The site on this SET domain-containing protein from Agaricomycetes poses a mixed chemical problem. Much of it is loop, with a run of acidic side chains close to exposed aromatic rings and basic residues. A binder has to cover greasy surface without stranding charges or hydrogen-bonding groups away from water. All structures and binding outcomes here are computer predictions, not measurements.

Target sequence: MPPNQWPSNVQYISTCSYHFSVPKDMRAFLADGATSVEKTNSQSLVVIRRISSPTHPAKGQFGLFSTSKIPTKTHIVDYIGEIHCDEREDSDYDLSLYRDGDLSVGIDASRMGNEGRFVNDYRGVQDKPNAICVDARTRSGLTMRIESCRTIKKGEEILVSYGKAWWQARRLAE

Starting binder, 65 residues: MKTLKEKIREFFIWLYGSTDKDFKELGIDFEKMTPEEVRKKLKKNGVNLFSDFKPYLEYYLEKTK

This is the structural model for those sequences.
């Protein structure tokens, strides 16, 4: 059952769906889990709400807000969508999961996904992000998690930094 | 004093944390490419996008008038 404010043109799913563009051996690699994580009840931590603040860069769009106080380093929600290896040029919801040479693996939430697709960038809203996107290998496979990196107050928007950690990691490896 | 193209470049630095070196390495040319073309090029190179960047661009351009 989709949460309140869920768009009618997007299928709500609680686990990632593998698109047939993912090669068999890559699917096996991605699905290979190292730790046990059963179904979580983290759905109660977040709510989708329309952004009404006139100074918010995404005003009039939707954001993801906490329903309670969230301590730091808390698993808030996974970024759920369609796992794929084909190009999704027009998707605004395609999160990079893994790269292996010429093969790029993404999680595309444009047509199916969960609350994770509504997380916004902190810029223009506050001075620092309060959450980060962290890859994790679980018993259900490789996933991308949204995890708090500071205490989040009840009703506060969950905010990450788009792409900045990727650039920093890339520059450090070079 | 700044052109629209220069402001768009600054926007991408501000939102994504890119540098002029990153733009050069990726073949991004703000004189020749639209903001959407730049976004697509960044996306092809693994820069993560969670939502539509266009309201953030409008916000940035308004704030820097």
């Amino acid at each position: 059952m989709p949460p309140n404010q869920w768009p009618s043109n997007v299928q709500y799913i609680s686990t990632c769906s593998y698109h047939f563009s993912v090669p068999k051996d890559m699917r096996a690699f991605l699905a290979d889990g190292a730790t046990s994580v059963e179904k979580t009840n983290s759905q109660s931590l977040v709510v989708i709400r329309r952004i009404s603040s006139p100074t918010h860069p995404a005003k009039g769009q939707f954001g993801l807000f906490s329903t309670s106080k969230i301590p730091t380093k808390t698993h808030i929600v996974d970024y759920i969508g369609e796992i794929h290896c084909d190009e999704r040029e027009d998707s605004d919801y395609d999160l990079s999961l893994y790269r292996d040479g010429d093969l790029s693996v993404g999680i595309d939430a444009s047509r199916m996904g969960n609350e994770g697709r509504f997380v916004n960038d902190y810029r223009g809203v506050q001075d620092k992000p309060n959450a980060i996107c962290v890859d994790a290998r679980t018993r259900s496979g490789l996933t991308m998690r949204i995890e708090s990196c500071r205490t989040i107050k009840k009703g506060e928007e969950i905010l990450v930094s788009y792409g900045k950690a990727w650039w920093q990691a890339r520059r450090l490896a070079e | 004093m700044k052109t629209l193209k220069e402001k768009i470049r600054e926007f991408f630095i501000w939102l994504y944390g890119s540098t002029d070196k990153d733009f050069k390495e990726l073949g991004i040319d703000f004189e020749k490419m639209t903001p959407e073309e730049v976004r697509k090029k960044l996306k092809k190179n693994g820069v993560n996008l969670f939502s539509d960047f266009k309201p953030y661009l409008e916000y940035y351009l308004e704030k820097t008038k």

Each step mutates the parent, the best binder so far, and is judged against it.

## Step 1: binder L15 and N48

With L15->D + N48->F, the binder is predicted to grip the target less well. In the parent, binder L15 packs against target D121, while binder N48 rests on target L95 and S96. The variant has no reliable pose, so its contacts are unknown, but an aspartate beside target D121 could be repelled.

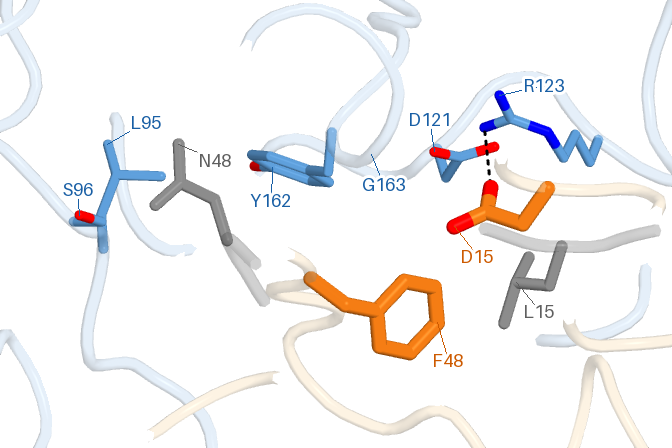
L15->D + N48->F near target D121, R123, L95 and S96, with old side chains gray, new ones orange and target residues blue. Each close-up shows one of several predicted models, with close polar atoms joined by dashes; the description keeps to bonds found in a majority of the models.

## Step 2: binder L15 and K40

L15->W + K40->E is predicted to reduce affinity. The model cannot place this variant confidently. Tryptophan may crowd target D121, and glutamate puts a negative charge where binder K40 forms a salt bridge with target D90.

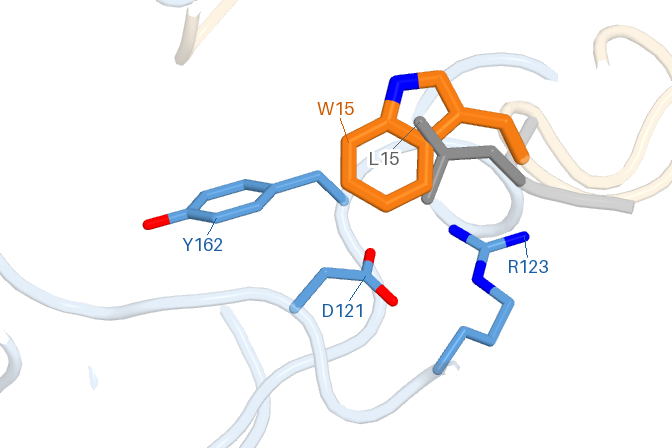
L15->W with target D121, R123 and Y162.

## Step 3: binder P55 and Y59

The P55->V + Y59->K variant is predicted to bind less strongly. Binder P55 only grazes the target, but binder Y59 lies against target P57 and G124. No dependable pose emerges; a flexible, charged lysine may be a poor substitute for that flat ring.

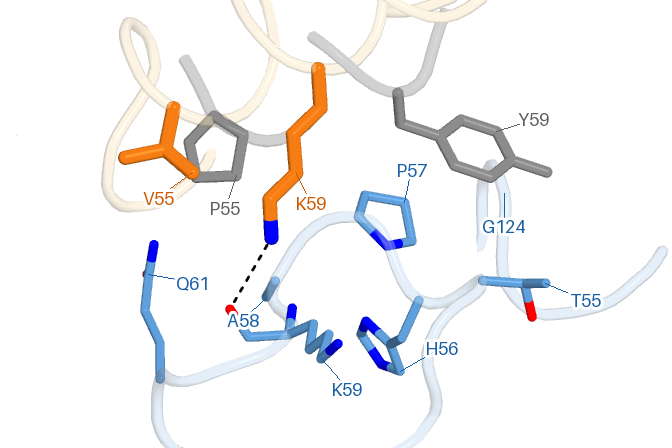
P55->V + Y59->K with target P57, Q61 and G124.

## Step 4: binder L15, F50 and K54

For L15->Y + F50->L + K54->E, modelled binding deteriorates. In the parent, binder F50 sits among target Y79, L95, C133, V160 and Y162, binder L15 meets target D121, and binder K54 makes no lasting contact. With three mutations and an uncertain pose, no single one can be blamed.

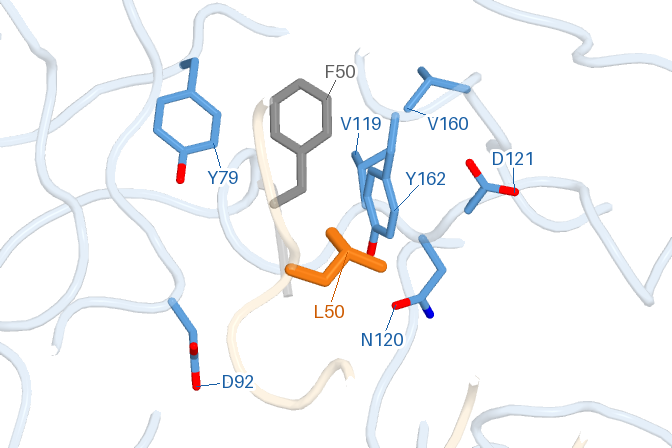
F50->L, laid onto the parent's pose, with target Y79, V160 and Y162.

## Step 5: binder W14 and F50

W14->Q + F50->W appears unfavorable to predicted binding, and the pose is again unresolved. Glutamine removes the ring that binder W14 lays against target R123, while tryptophan may overfill the space beside target Y162.

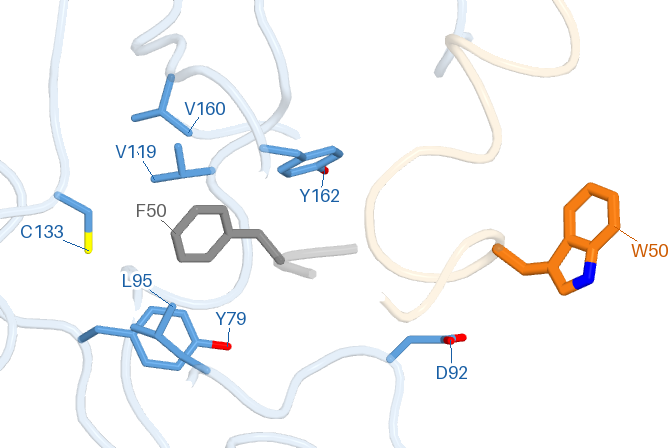
F50->W, laid onto the parent's pose, with target Y79, L95 and Y162.

## Step 6: binder L26 and N48

If you make L26->Y + N48->D, predicted binding stays about level. Binder position 26 has no steady contact either way. Binder D48, similar in shape to asparagine, keeps the contacts with target L95 and S96 and adds a hydrogen bond to the latter, without evident benefit. The parent stays.

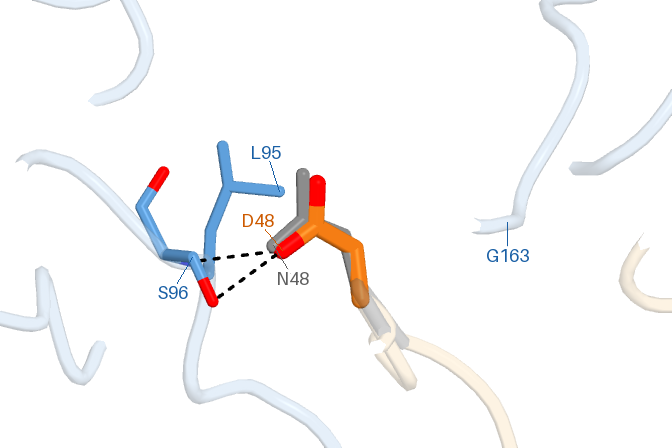
N48->D with target L95 and S96.

## Step 7: binder L15 and D52

With L15->P + D52->E, the modelled grip weakens and no trustworthy pose remains. Proline may distort the helix where the backbone of binder L15 hydrogen-bonds to target R123. Glutamate at binder position 52 retains a negative charge that, in the parent, sits close to acidic target D92.

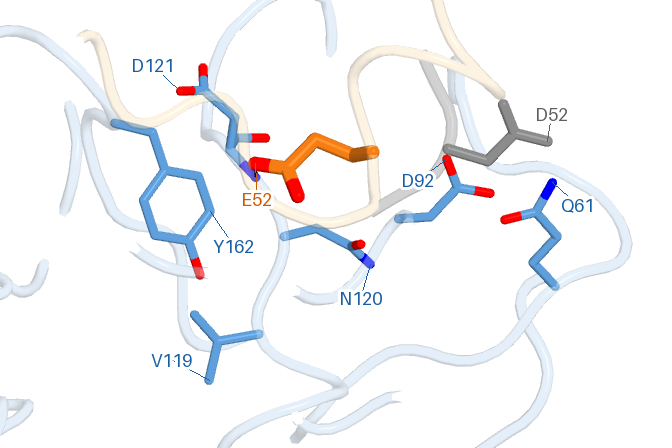
D52->E with target D92, N120 and D121.

## Step 8: binder G46 and Y59

G46->Y + Y59->V is expected to lower affinity. Binder G46 just brushes target S96 and R99, and its loop may need glycine's flexibility. Valine also offers target P57 and G124 less surface than tyrosine. Both explanations are tentative because the pose is uncertain.

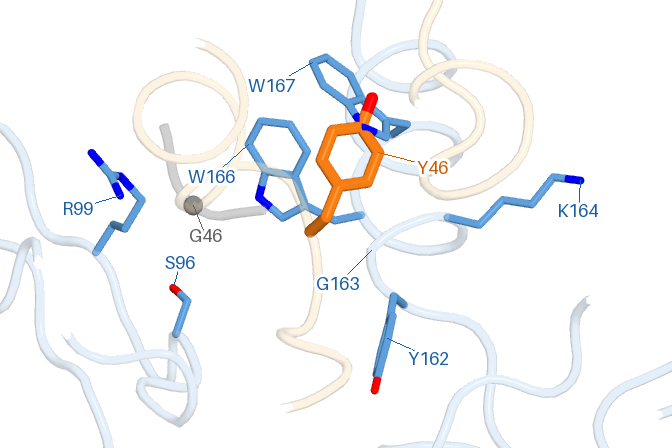
G46->Y, laid onto the parent's pose, with target S96, R99 and W166.

## Step 9: binder Y16, G17 and D52

The Y16->L + G17->E + D52->N variant is predicted to bind more strongly. Binder G17 hardly reaches the target, whereas E17 forms salt bridges with target R123 and K164 and a hydrogen bond with target Y122. Binder N52 replaces the like-charge encounter with target D92 by a hydrogen bond. Binder position 16 trades packing on target Y162 for a backbone hydrogen bond to target W167.

Better charge matching plausibly explains the gain, even though binder R39 and K40 lose their salt bridges. All three mutations enter the parent.

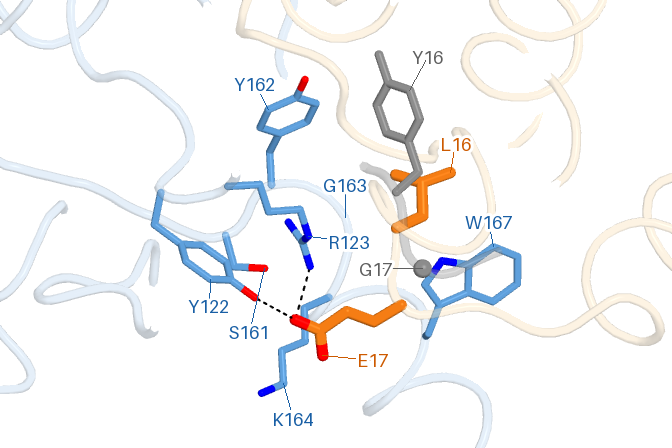
Y16->L + G17->E with target Y122, R123, K164 and W167.

## Step 10: binder D22 and K43

For D22->V + K43->Y, predicted binding falls sharply, leaving no credible pose. In the parent, binder D22 contacts target W167 and R171, and binder K43 pairs with target D94 and hydrogen-bonds to the backbone of target R88 and S91. Neither replacement can form a salt bridge, a likely cost.

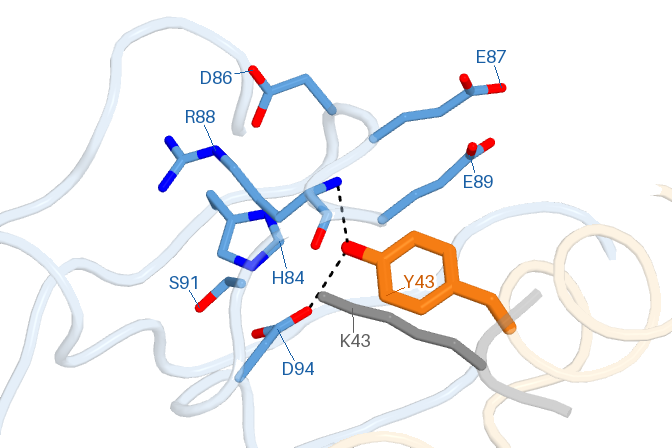
K43->Y with target R88, S91 and D94.

## Step 11: binder L15, K21 and N48

L15->I + K21->E + N48->P seems to matter little for predicted binding. Binder I15 keeps the backbone hydrogen bond to target R123 and shifts its packing from target Y162 to D121 and R123. Binder position 21 remains unengaged. Binder P48 leaves target L95 and S96 for W166, but binder G46 now hydrogen-bonds to target S96, perhaps compensating. The parent is unchanged.

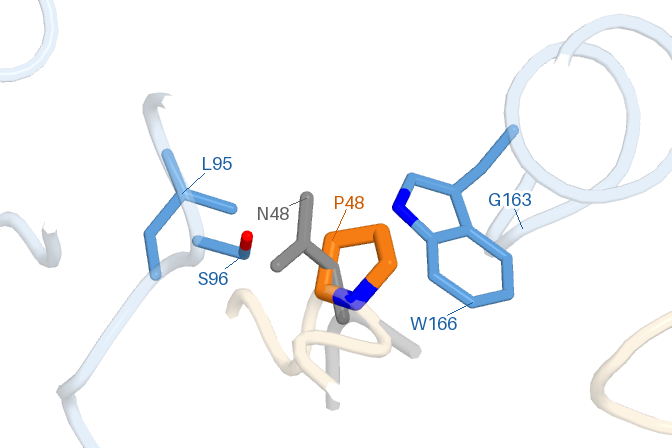
N48->P with target L95, S96 and W166.

## Step 12: binder D22, V47 and P55

If you make D22->E + V47->L + P55->T, computed binding goes down. Binder L47 still touches target W166, and binder T55 gains a hydrogen bond to target Q61. However, binder E22 loses the salt bridge to target R171, and binder K43 loses its own to target D94. Even conservative swaps may unsettle distant contacts.

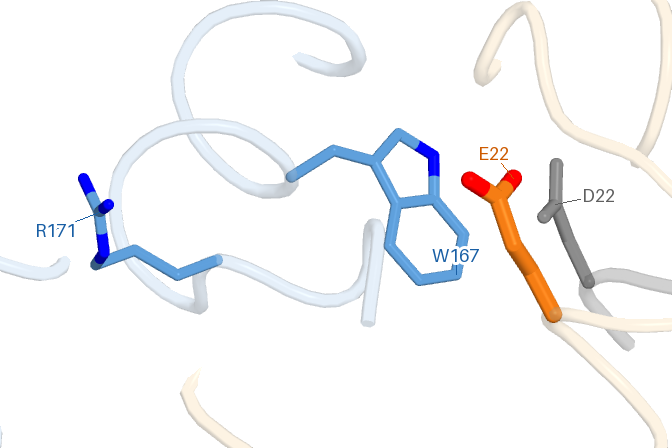
D22->E with target W167 and R171.

## Step 13: binder L16 and E17

With L16->I + E17->D, the predicted grip is about the same. The shorter binder D17 gives up the salt bridges to target R123 and K164. Meanwhile binder I16 and V47 pack against target W167, and binder K40 regains target D90, which may offset the loss. Neither mutation is kept.

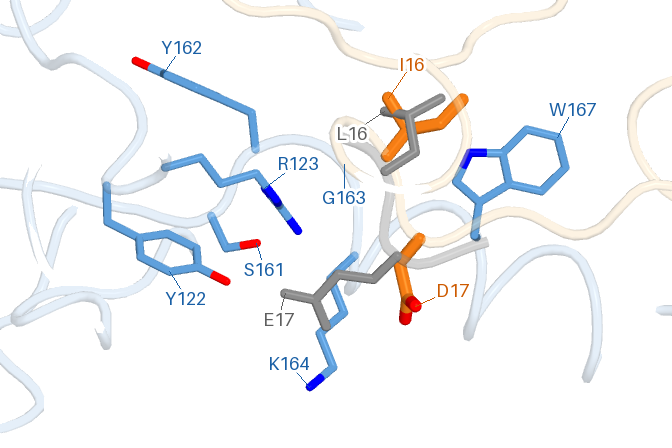
L16->I + E17->D with target R123, K164 and W167.

## Step 14: binder F53 and Y59

F53->W + Y59->W is predicted to enhance affinity greatly. Binder F53 has no steady contact, but W53, whose indole NH is a donor, hydrogen-bonds to target D92. Binder W59 sets a broader ring on target P57 and G124. Binder R39 also recovers its salt bridge to target D92, while binder F50 leaves target Y79 and L95. The tryptophans share the credit and both join the parent.

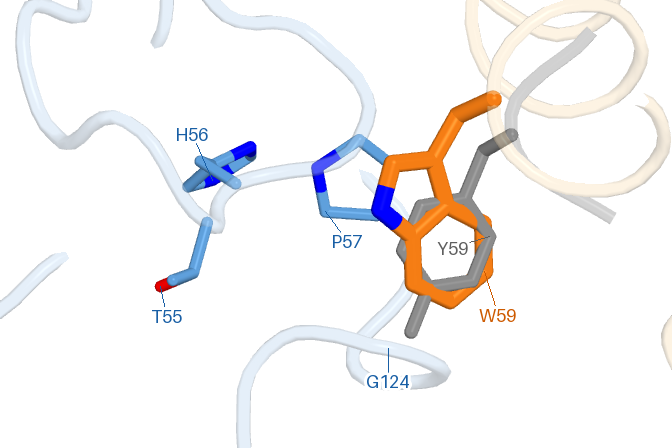
Y59->W with target T55, P57 and G124.

## Step 15: binder L16 and N45

The L16->A + N45->F variant is expected to bind far less strongly. Binder A16 loses the backbone hydrogen bond to target W167, binder F45 merely skims target R99, and binder Y56 stops packing on target D121. Leucine's bulk may help position the backbone, but these modest changes do not fully explain so large a drop.

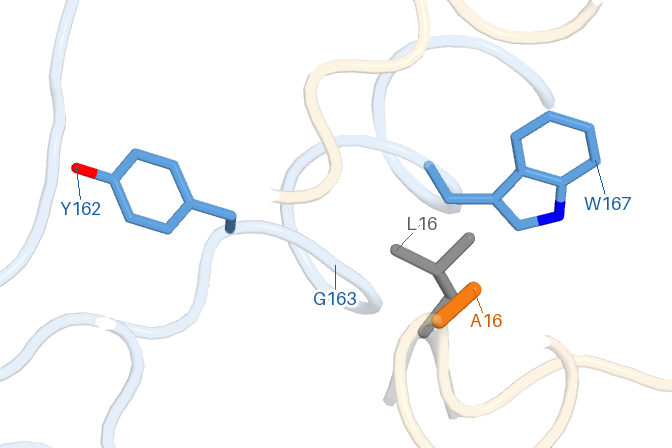
L16->A with target Y162, G163 and W167.

## Step 16: binder F50 and S51

For F50->L + S51->A, modelled binding improves. Binder L50 retains the packing on target N120, D121 and Y162. Binder A51 stays against target Y93 but loses serine's hydrogen bond to the backbone of target R117. The contacts do not explain the gain. Both mutations are carried forward, although F50->L was part of a weaker prediction in step 4, with different companions and a different parent.

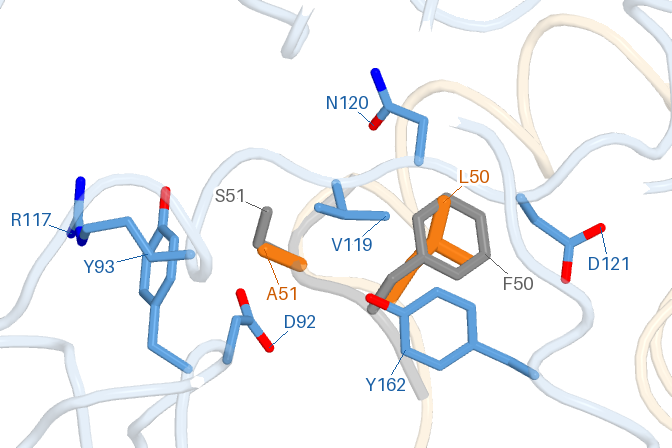
F50->L + S51->A with target Y93, R117, N120, D121 and Y162.

## Step 17: binder D22 and V47

D22->H + V47->E looks strongly unfavorable to predicted binding, with no convincing pose. In the parent, binder D22 rests on target W167 and binder V47 on target W166. A carboxylate may be costly to bury against tryptophan in valine's place, and histidine may fit poorly too.

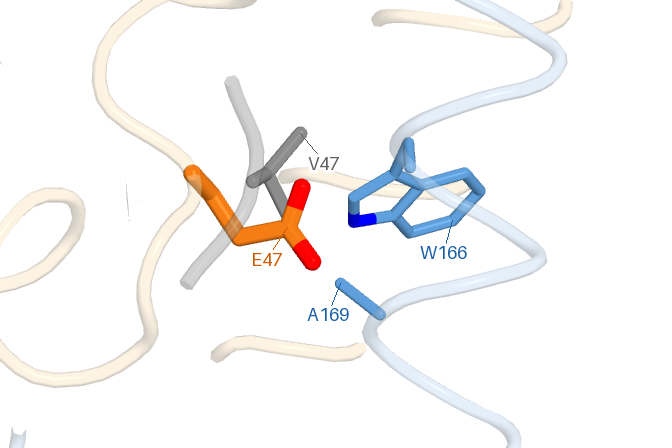
V47->E, laid onto the parent's pose, with target W166 and A169.

## Step 18: binder E17, L50 and Y56

If you make E17->M + L50->V + Y56->F, predicted binding drops. Binder M17 touches target R123 without the salt bridge, and binder V50 keeps leucine's partners. Binder F56, lacking a hydroxyl, loses the hydrogen bond to the backbone of target D121 and no longer packs on target A58 or D121. The missing polar contacts are the likeliest cause.

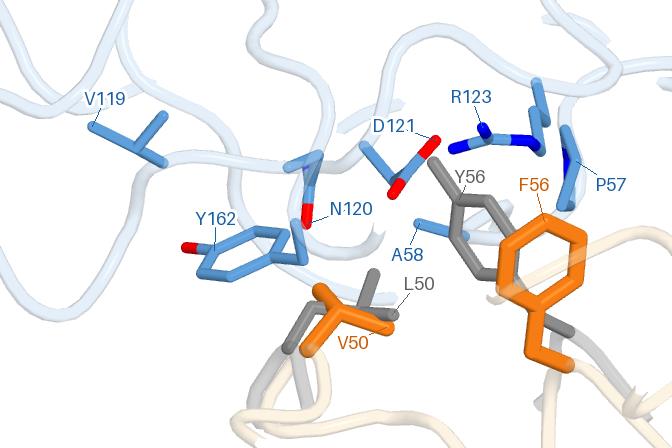
L50->V + Y56->F with target P57, A58, D121, R123 and Y162.

## What the target asks of a binder

The best design comes from step 16 and is predicted to bind far better than the start. It carries Y16->L + G17->E + F50->L + S51->A + D52->N + F53->W + Y59->W.

Final sequence: MKTLKEKIREFFIWLLESTDKDFKELGIDFEKMTPEEVRKKLKKNGVNLLANWKPYLEWYLEKTK

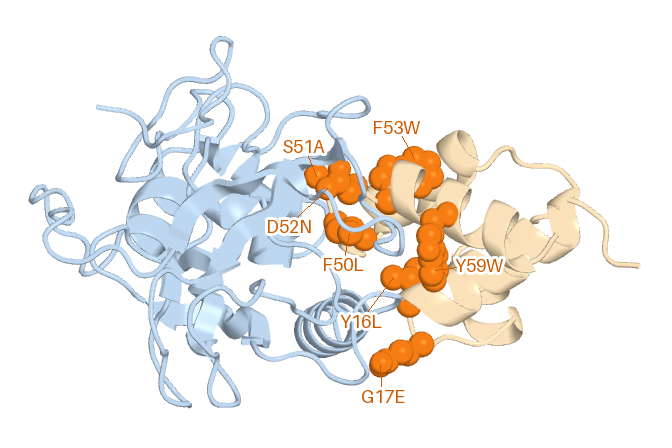
The whole final complex, with the target pale blue, the binder pale orange and side chains that differ from the start as orange spheres.

Because mutations always come in groups, preferences at single positions are inferences. The predictions favor basic binder residues at 39, 40 and 43 facing target D92, D90 and D94, and neutral hydrogen-bond donors at binder 52 and 53. Near target R123, they favor binder W14, leucine or isoleucine at binder 15 and 16, and an acid at binder 17.

Elsewhere they favor binder D22 and V47 against target W167 and W166, binder L50 against target Y162, and a small binder A51 against target Y93. Binder Y56 supplies a hydroxyl for the backbone of target D121, and binder W59 covers target P57 and G124.

The predictions argue against acids facing the target's acidic loop, a charge at binder 47, or replacing binder D22. They also disfavor aromatic, acidic or proline residues at binder 15, and giving up the ring at binder 59.